Client: Which surface of the target does this antibody Fv cover?

Consultant: The target is an RNA-binding S4 domain-containing protein from an unclassified Catenovulum, possibly just one domain of it. The Fv covers two helical stretches, the loop between them and a neighboring strand turn.

Client: Here is the target: MNIIVIKQQPIELYKLLKLEALVYGGGEAKMVIADGLVKLNGRTETQKRKKILAGDIIEFNGESFQVELAPDTELTADDLAEVERIKQLRQIEPAEPTTQTAKKPKRRPIQF

And the starting heavy and light chains: VH: EVQLQESGTELVKPGASVKISCKASGYTFTSTDIHWVKQRPEQGLEWIGYIYLYSGYTKYNEKFKVKATLTADQSSSTAYMQLNSLTSEDSAVYFCKRIKMRKIPEEYWGQGTTLTVSS VL: DIELTQSPSSLSASLGGKVTITCKASQDIDYELGWYQHKPGKGPRLLIHYTSALQPGIPSRFRGSGSGRDYSFSISNLEGGDIATYYCLQWWDGQTFGGGTKLEIK

This is the structural model for those sequences.
Amino acid sequence: MNIIVIKQQPIELYKLLKLEALVYGGGEAKMVIADGLVKLNGRTETQKRKKILAGDIIEFNGESFQVELAPDTELTADDLAEVERIKQLRQIEPAEPTTQTAKKPKRRPIQF
Amino acid sequence: EVQLQESGTELVKPGASVKISCKASGYTFTSTDIHWVKQRPEQGLEWIGYIYLYSGYTKYNEKFKVKATLTADQSSSTAYMQLNSLTSEDSAVYFCKRIKMRKIPEEYWGQGTTLTVSS
Amino acid sequence: DIELTQSPSSLSASLGGKVTITCKASQDIDYELGWYQHKPGKGPRLLIHYTSALQPGIPSRFRGSGSGRDYSFSISNLEGGDIATYYCLQWWDGQTFGGGTKLEIK
Repeated sequence: MNIIVIKQQPIELYKLLKLEALVYGGGEAKMVIADGLVKLNGRTETQKRKKILAGDIIEFNGESFQVELAPDTELTADDLAEVERIKQLRQIEPAEPTTQTAKKPKRRPIQF
Repeated sequence: EVQLQESGTELVKPGASVKISCKASGYTFTSTDIHWVKQRPEQGLEWIGYIYLYSGYTKYNEKFKVKATLTADQSSSTAYMQLNSLTSEDSAVYFCKRIKMRKIPEEYWGQGTTLTVSS
Repeated sequence: DIELTQSPSSLSASLGGKVTITCKASQDIDYELGWYQHKPGKGPRLLIHYTSALQPGIPSRFRGSGSGRDYSFSISNLEGGDIATYYCLQWWDGQTFGGGTKLEIK
């Protein structure tokens, strides 16, 4: 398991791939994400602007990367609020592709 | 000491196919992509596409999507480009290149393969 | 497809002089453009990546600048070893080479 250290969160998935030099540049990042070569927390991610947080696991080209926030990182109040919104959304949002044809069977989050 | 060694000069007939190889040696990287570039004096440089050696995933310049097929043999660290239905327009020097993407990119180029489609 | 319009297609300059080459993209490419030197009998050599960042070992007389769609590359204090064809390359969406600029030094 490789470690990616970020100095800002949230960070967009394609910018993370570029910053960590996992791809040649931003254009390649967008292509490999759109073509389904990247997994976020075990699930294929096709949205190039998907927000990435510390604790996330990225899989690409046979390797896994755990994202960590650098010590002493100062986040703005807006960024902290955005991180909290993302964490809350991830706890309740169903894992369903939004850009493909709808599929009848889908898993619902556990409620109650 | 990363090196890319291409197959040598090829002389082929129109309508045939050719398979050009690009063997990587030296330090082996876990995330390795090989790009292919066509060079003609009057046309300059054209990007053909790339292949990830680990996964076999390919991406093509649309202009070359039918002409070229990129493959790889991970066990020998060799990338291949097959060119089909050759015409005189396919006569060119073909380079493979590898890009190690870090904060400052490091590029490695093969020596080039000269393809001549007989007249 | 992103097009790169590279100008001029050829240049002739004197030793010790300065040349400037431009590259215009058909859309905003967010600094994702590099400059290559290509000499006969050798593979292309990356000089500058990400608009302005020099590769290791490339002297500071090579410079790149630009943003958005408009990029430029200059060579100062020209030397005989600078005789080559120069290309821009974008990698924002796929890859595209500019048409090239053949530099001669008289």

Consultant: Numbering runs sequentially along each chain. Binder residues are marked heavy or light; unmarked ones are the target's. Structures and outcomes alike are computed, with each effect judged by a model's score for the interface and nothing measured. Each variant is compared with the parent sequence, the best so far.

Client: What do heavy D33T and heavy Y57S do?

Consultant: The predicted effect is negative. In the parent, heavy D33 sits near the like-charged E28, while heavy Y57 hydrogen-bonds to D35 and rests against L37. The variant has no reliable pose, so any relief of repulsion may be outweighed by losing the ring.

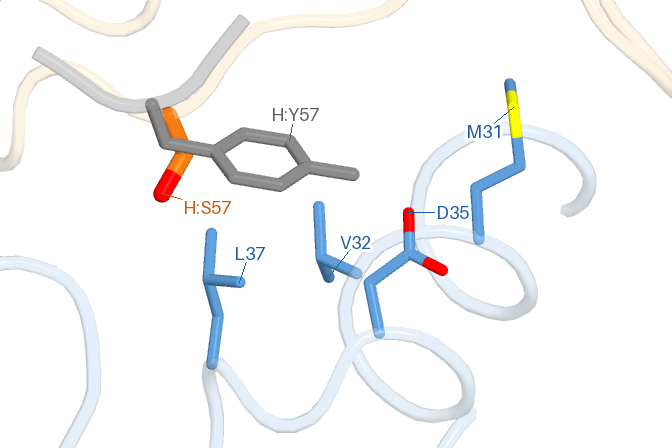
Heavy Y57S overlaid on the parent's pose near D35 and L37, with the old side chain gray, the new orange and target residues blue. In every panel, a dashed line is a polar contact in that particular model; the text counts only contacts that most of the models share.

Client: And heavy Y54F with light E32T?

Consultant: They are predicted to be neutral. Heavy F54 still lies against N61 and G62, so the hydroxyl seems dispensable. Light T32 gives up a salt bridge to K18 and a hydrogen bond to the G26 backbone, though new contacts with E63 and E28 elsewhere may compensate.

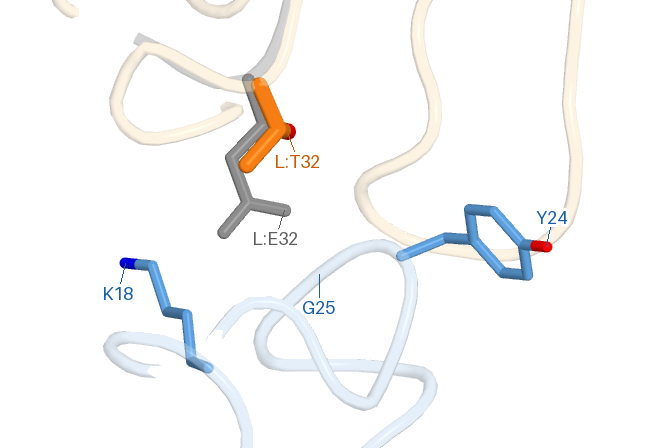
Light E32T beside K18, Y24 and G25, with the old binder overlaid on the new pose.

Client: What about heavy Y54H and heavy S55P?

Consultant: That variant is inferior by the score. Heavy Y54 covers N61 and G62 in the parent, and heavy S55 only grazes N61. The new pose is uncertain; a smaller, more polar ring or proline's constraint on CDR-H2 could be responsible.

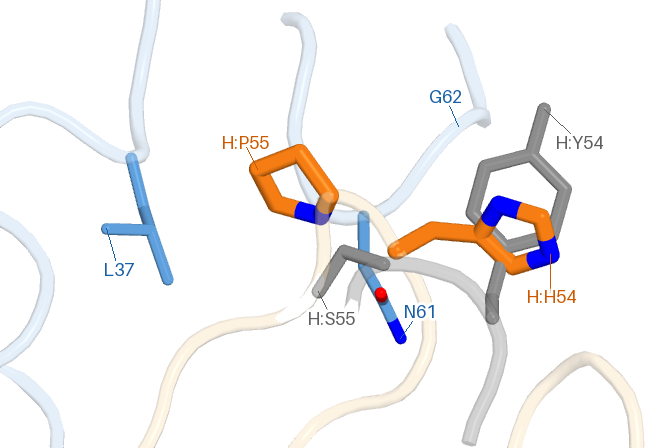
Heavy Y54H and S55P overlaid on the parent's pose near L37, N61 and G62.

Client: Heavy Y52H together with heavy Y57S?

Consultant: The pair is predicted to bind more weakly. Heavy Y52 normally hydrogen-bonds to E28 and nestles among V32, L37, F60 and N61. With both tyrosines replaced, no dependable pose emerges, perhaps because too little ring surface covers that largely hydrophobic patch.

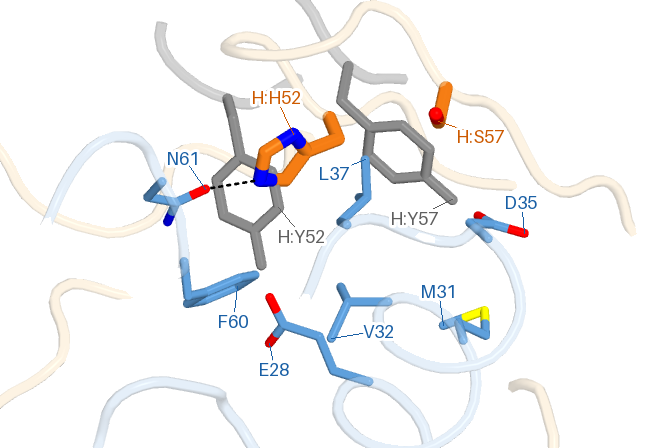
Heavy Y52H and Y57S with E28, V32, D35, L37 and F60.

Client: How do heavy Y57T and heavy E107H fare?

Consultant: They are predicted to be deleterious. Threonine is probably too short to reach D35 and L37 as tyrosine does. Heavy E107 merely brushes Y24 in the parent, but with the new pose unresolved, neither edit can be singled out.

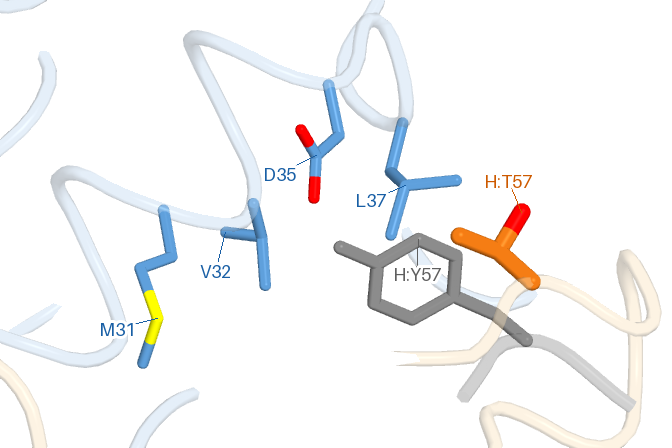
Heavy Y57T near M31, V32, D35 and L37.

Client: What happens with light G94L?

Consultant: The predicted effect is positive, and large. Glycine here in CDR-L3 makes no lasting contact, whereas leucine settles against M31, a good hydrophobic match that likely drives the gain. Heavy S31 also packs against N61, and heavy R102 gains a salt bridge to E20. This becomes the parent sequence.

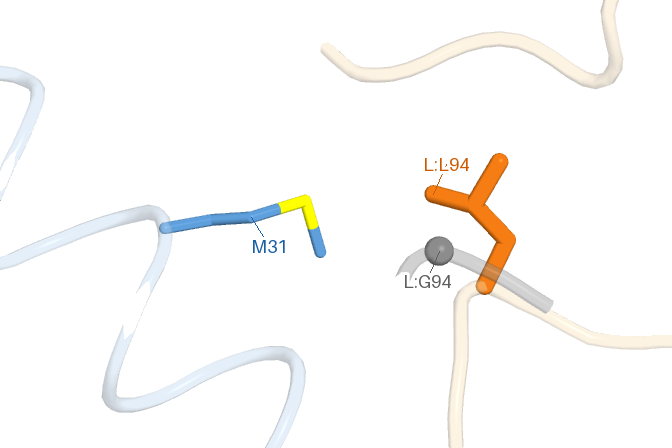
Light G94L beside M31.

Client: And heavy Y57F plus heavy M101N?

Consultant: This variant is predicted to bind much more weakly. Heavy F57 still touches D35 and L37 but loses the hydrogen bond and the V32 contact. Polar heavy N101 abandons the methionine's packing against A21 and Y24, and the E20 salt bridge disappears. Either edit could carry the cost.

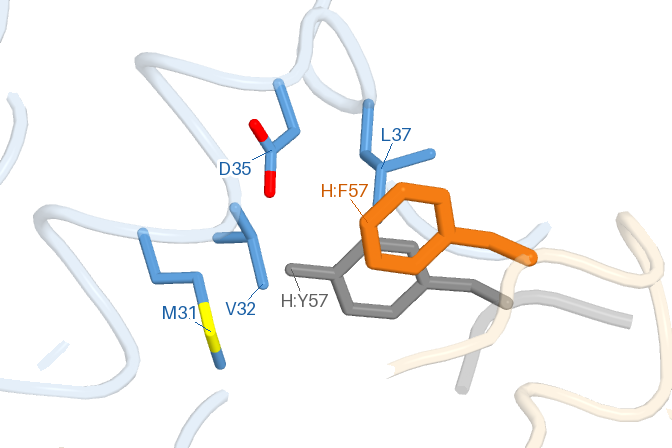
Heavy Y57F near V32, D35 and L37.

Client: What of heavy S31G with heavy M101Y?

Consultant: The score is essentially unchanged. Heavy G31 drops serine's bond to E63 but still bonds to N61 through its backbone. Heavy Y101 lies against A21 and L22 instead of A21 and Y24. Heavy T30 gains contact with G62 while the E20 salt bridge goes, so the changes may cancel.

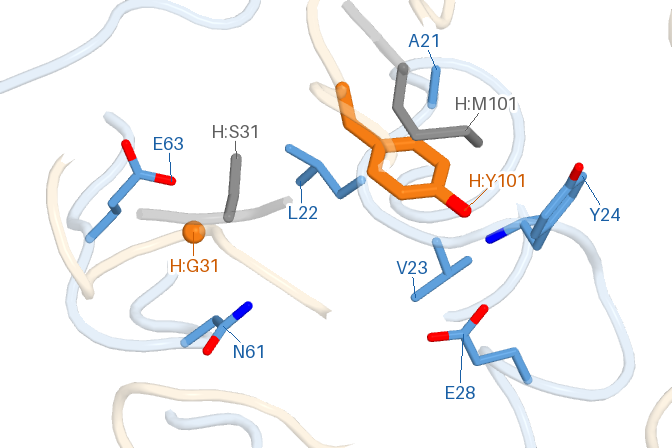
Heavy M101Y and S31G with A21, L22, Y24, N61 and E63.

Client: Heavy Y50H and heavy Y52L?

Consultant: By the score, they are inferior. Heavy H50 hardly reaches E28, which the tyrosine leans on. Heavy L52 retains only F60, losing the E28 hydrogen bond and the rest of the patch. Hydrophobicity alone seems insufficient, though the edits aren't separated.

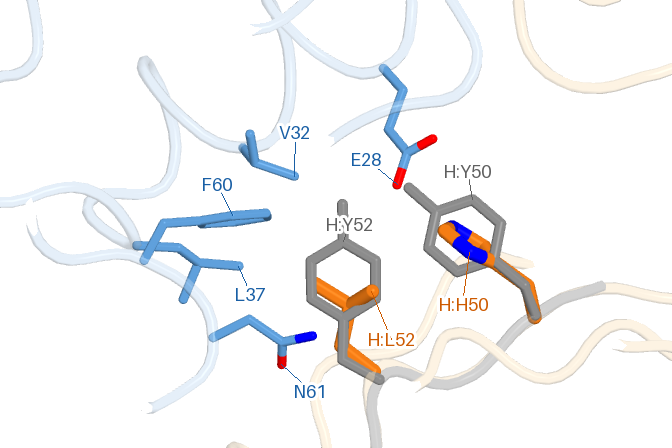
Heavy Y52L and Y50H near E28, V32, L37 and F60, with the old binder overlaid on the new pose.

Client: What does heavy Y52W do alone?

Consultant: It is predicted to be deleterious. Tryptophan covers the same patch but lacks tyrosine's bond to E28. Although heavy Y50 takes up that bond, CDR-H3 loses contacts with A21 and E20, suggesting that the bulkier ring shifts the fit.

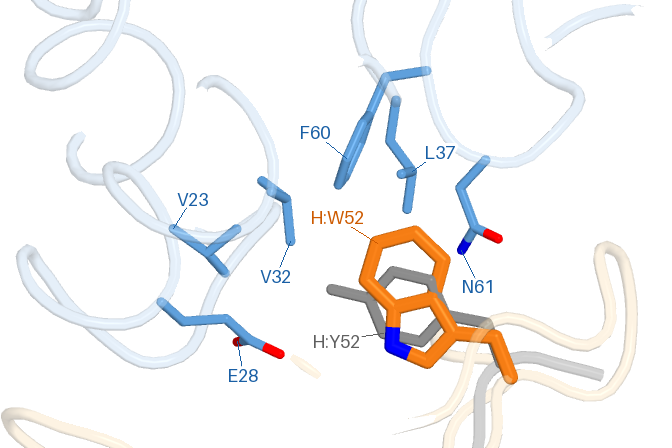
Heavy Y52W among E28, V32, L37, F60 and N61.

Client: And heavy S31R with heavy S55G?

Consultant: The predicted effect is neutral. Arginine leaves N61 and E63 for V23, Y24 and a salt bridge with E28, while heavy T32 bonds to N61. That looks like an even trade, and heavy G55 gives up only glancing contacts.

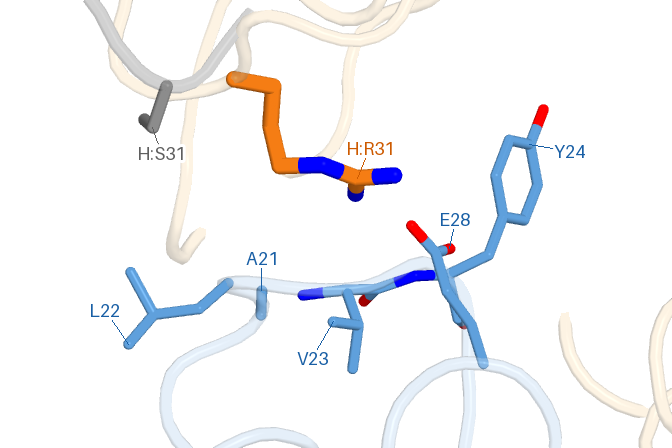
Heavy S31R near V23, Y24 and E28, with the old binder overlaid on the new pose.

Client: How about light W91Y?

Consultant: It ties with the parent by the score. Tyrosine loses tryptophan's hydrogen bond to the Y24 backbone but still packs against that residue and adds G25. Either ring appears adequate.

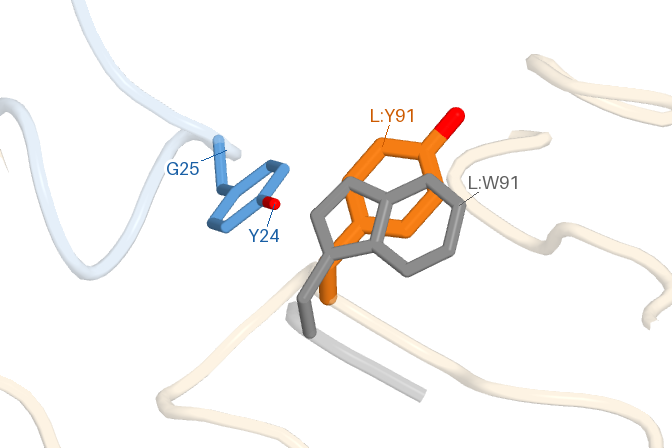
Light W91Y beside Y24 and G25.

Client: Heavy Y57H with light D30E?

Consultant: Weaker binding is predicted. Heavy H57 keeps the D35 hydrogen bond and L37 contact but misses V32. Light E30 loses aspartate's salt bridge to K18 despite having the same charge, so side-chain length may matter. Either loss could explain the result.

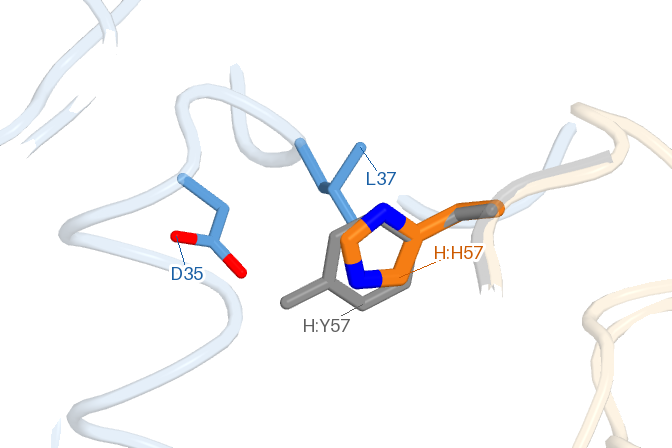
Heavy Y57H near D35 and L37, with the old binder overlaid on the new pose.

Client: What about heavy S31G with light Q95F?

Consultant: They are predicted to bind more tightly. Heavy G31 again bonds to the N61 backbone, with heavy T30 meeting G62. Light F95 touches Y24 as glutamine does, but offers an aromatic face. The glycine's earlier neutral pairing hints that phenylalanine helps, without isolating it. Both edits enter the parent sequence.

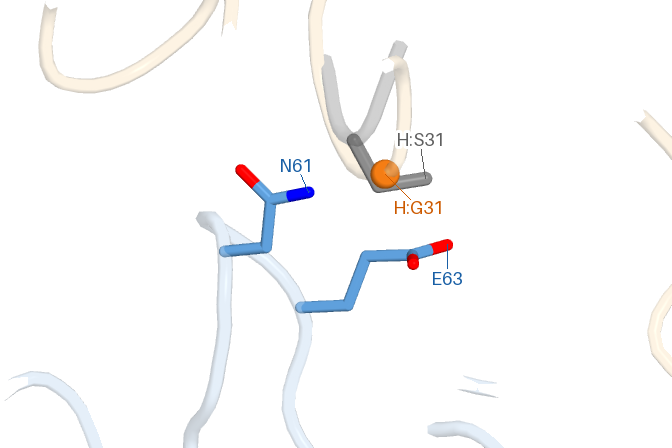
Heavy S31G beside N61 and E63.

Client: And heavy K103G?

Consultant: It is predicted to be neutral. Lysine only skims A21, and glycine skims E20 and A21, so this side chain seems to contribute little.

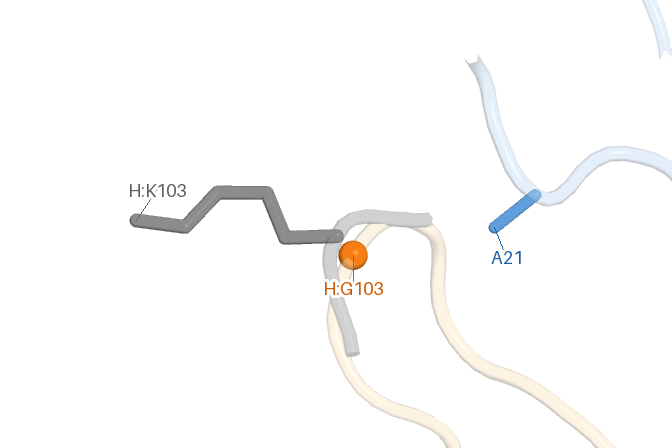
Heavy K103G near A21.

Client: What if heavy K103G comes with heavy E106R?

Consultant: The score stays about level. Heavy G103 again touches lightly, and heavy position 106 has no consistent contact with either charge. Heavy R102 gains a hydrogen bond to the I3 backbone, without evident benefit.

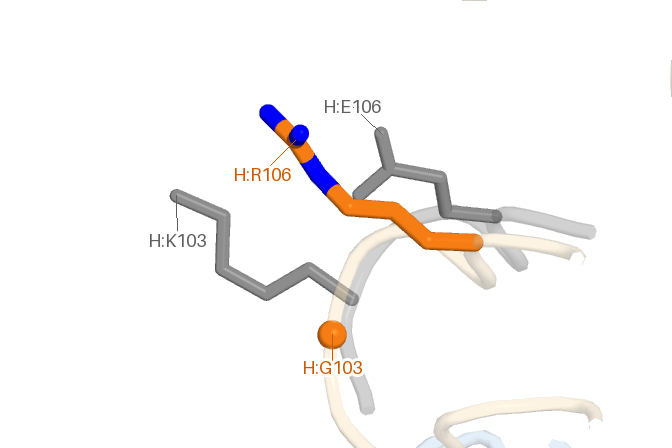
Heavy K103G and E106R, with no target residue close enough to draw.

Client: Heavy M101Y by itself?

Consultant: The predicted effect is negligible. Methionine only brushes A21 in this parent, while tyrosine spreads over A21, L22 and V23. The contacts don't explain why that earns nothing.

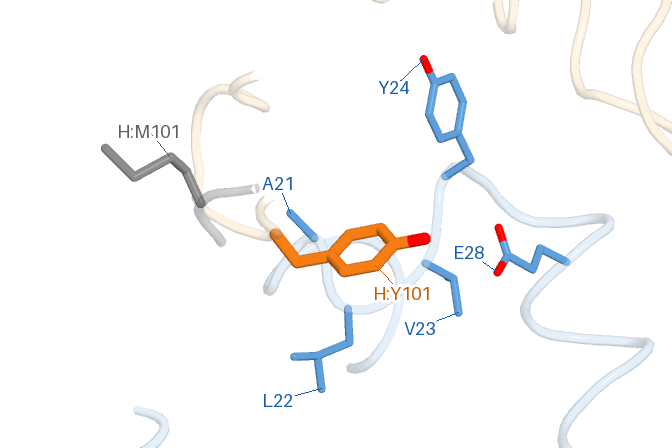
Heavy M101Y along A21, L22, V23 and Y24.

Client: And heavy I99V with light W91Y?

Consultant: This variant is superior by the score and becomes the parent sequence. Both smaller side chains still pack against Y24, although light Y91 lacks the backbone bond. Heavy D33 now bonds to N61, heavy K100 pairs with E63 and heavy M101 reaches L22, so trimming may allow closer seating. Light W91Y alone is neutral on an earlier parent, which points tentatively to valine or the combination.

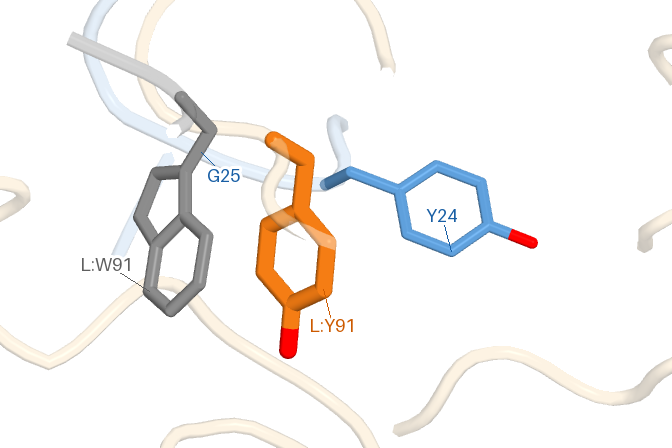
Light W91Y next to Y24 and G25.

Client: Which design is best overall?

Consultant: That one, which is predicted to bind far more tightly than the start and has a confidently modelled interface. It carries heavy S31G and I99V, and light W91Y, G94L and Q95F: VH: EVQLQESGTELVKPGASVKISCKASGYTFTGTDIHWVKQRPEQGLEWIGYIYLYSGYTKYNEKFKVKATLTADQSSSTAYMQLNSLTSEDSAVYFCKRVKMRKIPEEYWGQGTTLTVSS VL: DIELTQSPSSLSASLGGKVTITCKASQDIDYELGWYQHKPGKGPRLLIHYTSALQPGIPSRFRGSGSGRDYSFSISNLEGGDIATYYCLQYWDLFTFGGGTKLEIK

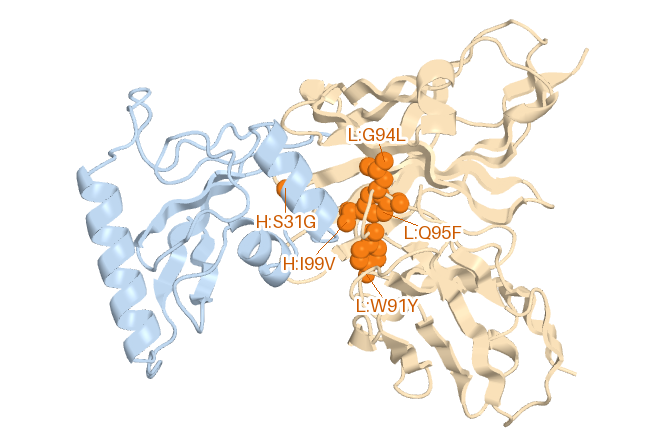
The final complex, with the target pale blue, the binder pale orange and side chains changed from the start as orange spheres.

Client: So what does this target want from a binder?

Consultant: The predictions favor tyrosines at heavy 52 and 57, covering the hydrophobic patch around V32 and L37 while hydrogen-bonding to E28 and D35. They favor leucine at light 94 against M31, the clearest single gain. Around Y24, they favor heavy V99 with aromatic light Y91 and F95, and at heavy 101 they accept methionine or tyrosine.

Complementary charges line the modelled rim: light D30 and E32 meet K18, heavy R102 meets E20, and heavy K100 meets E63. Heavy 31, 103 and 106 appear tolerant.

The predictions argue against tryptophan at heavy 52. From paired edits only, they also discourage replacing heavy Y57, shrinking heavy Y50 or Y52, putting histidine and proline at heavy 54 and 55, placing asparagine at heavy 101, and lengthening light D30.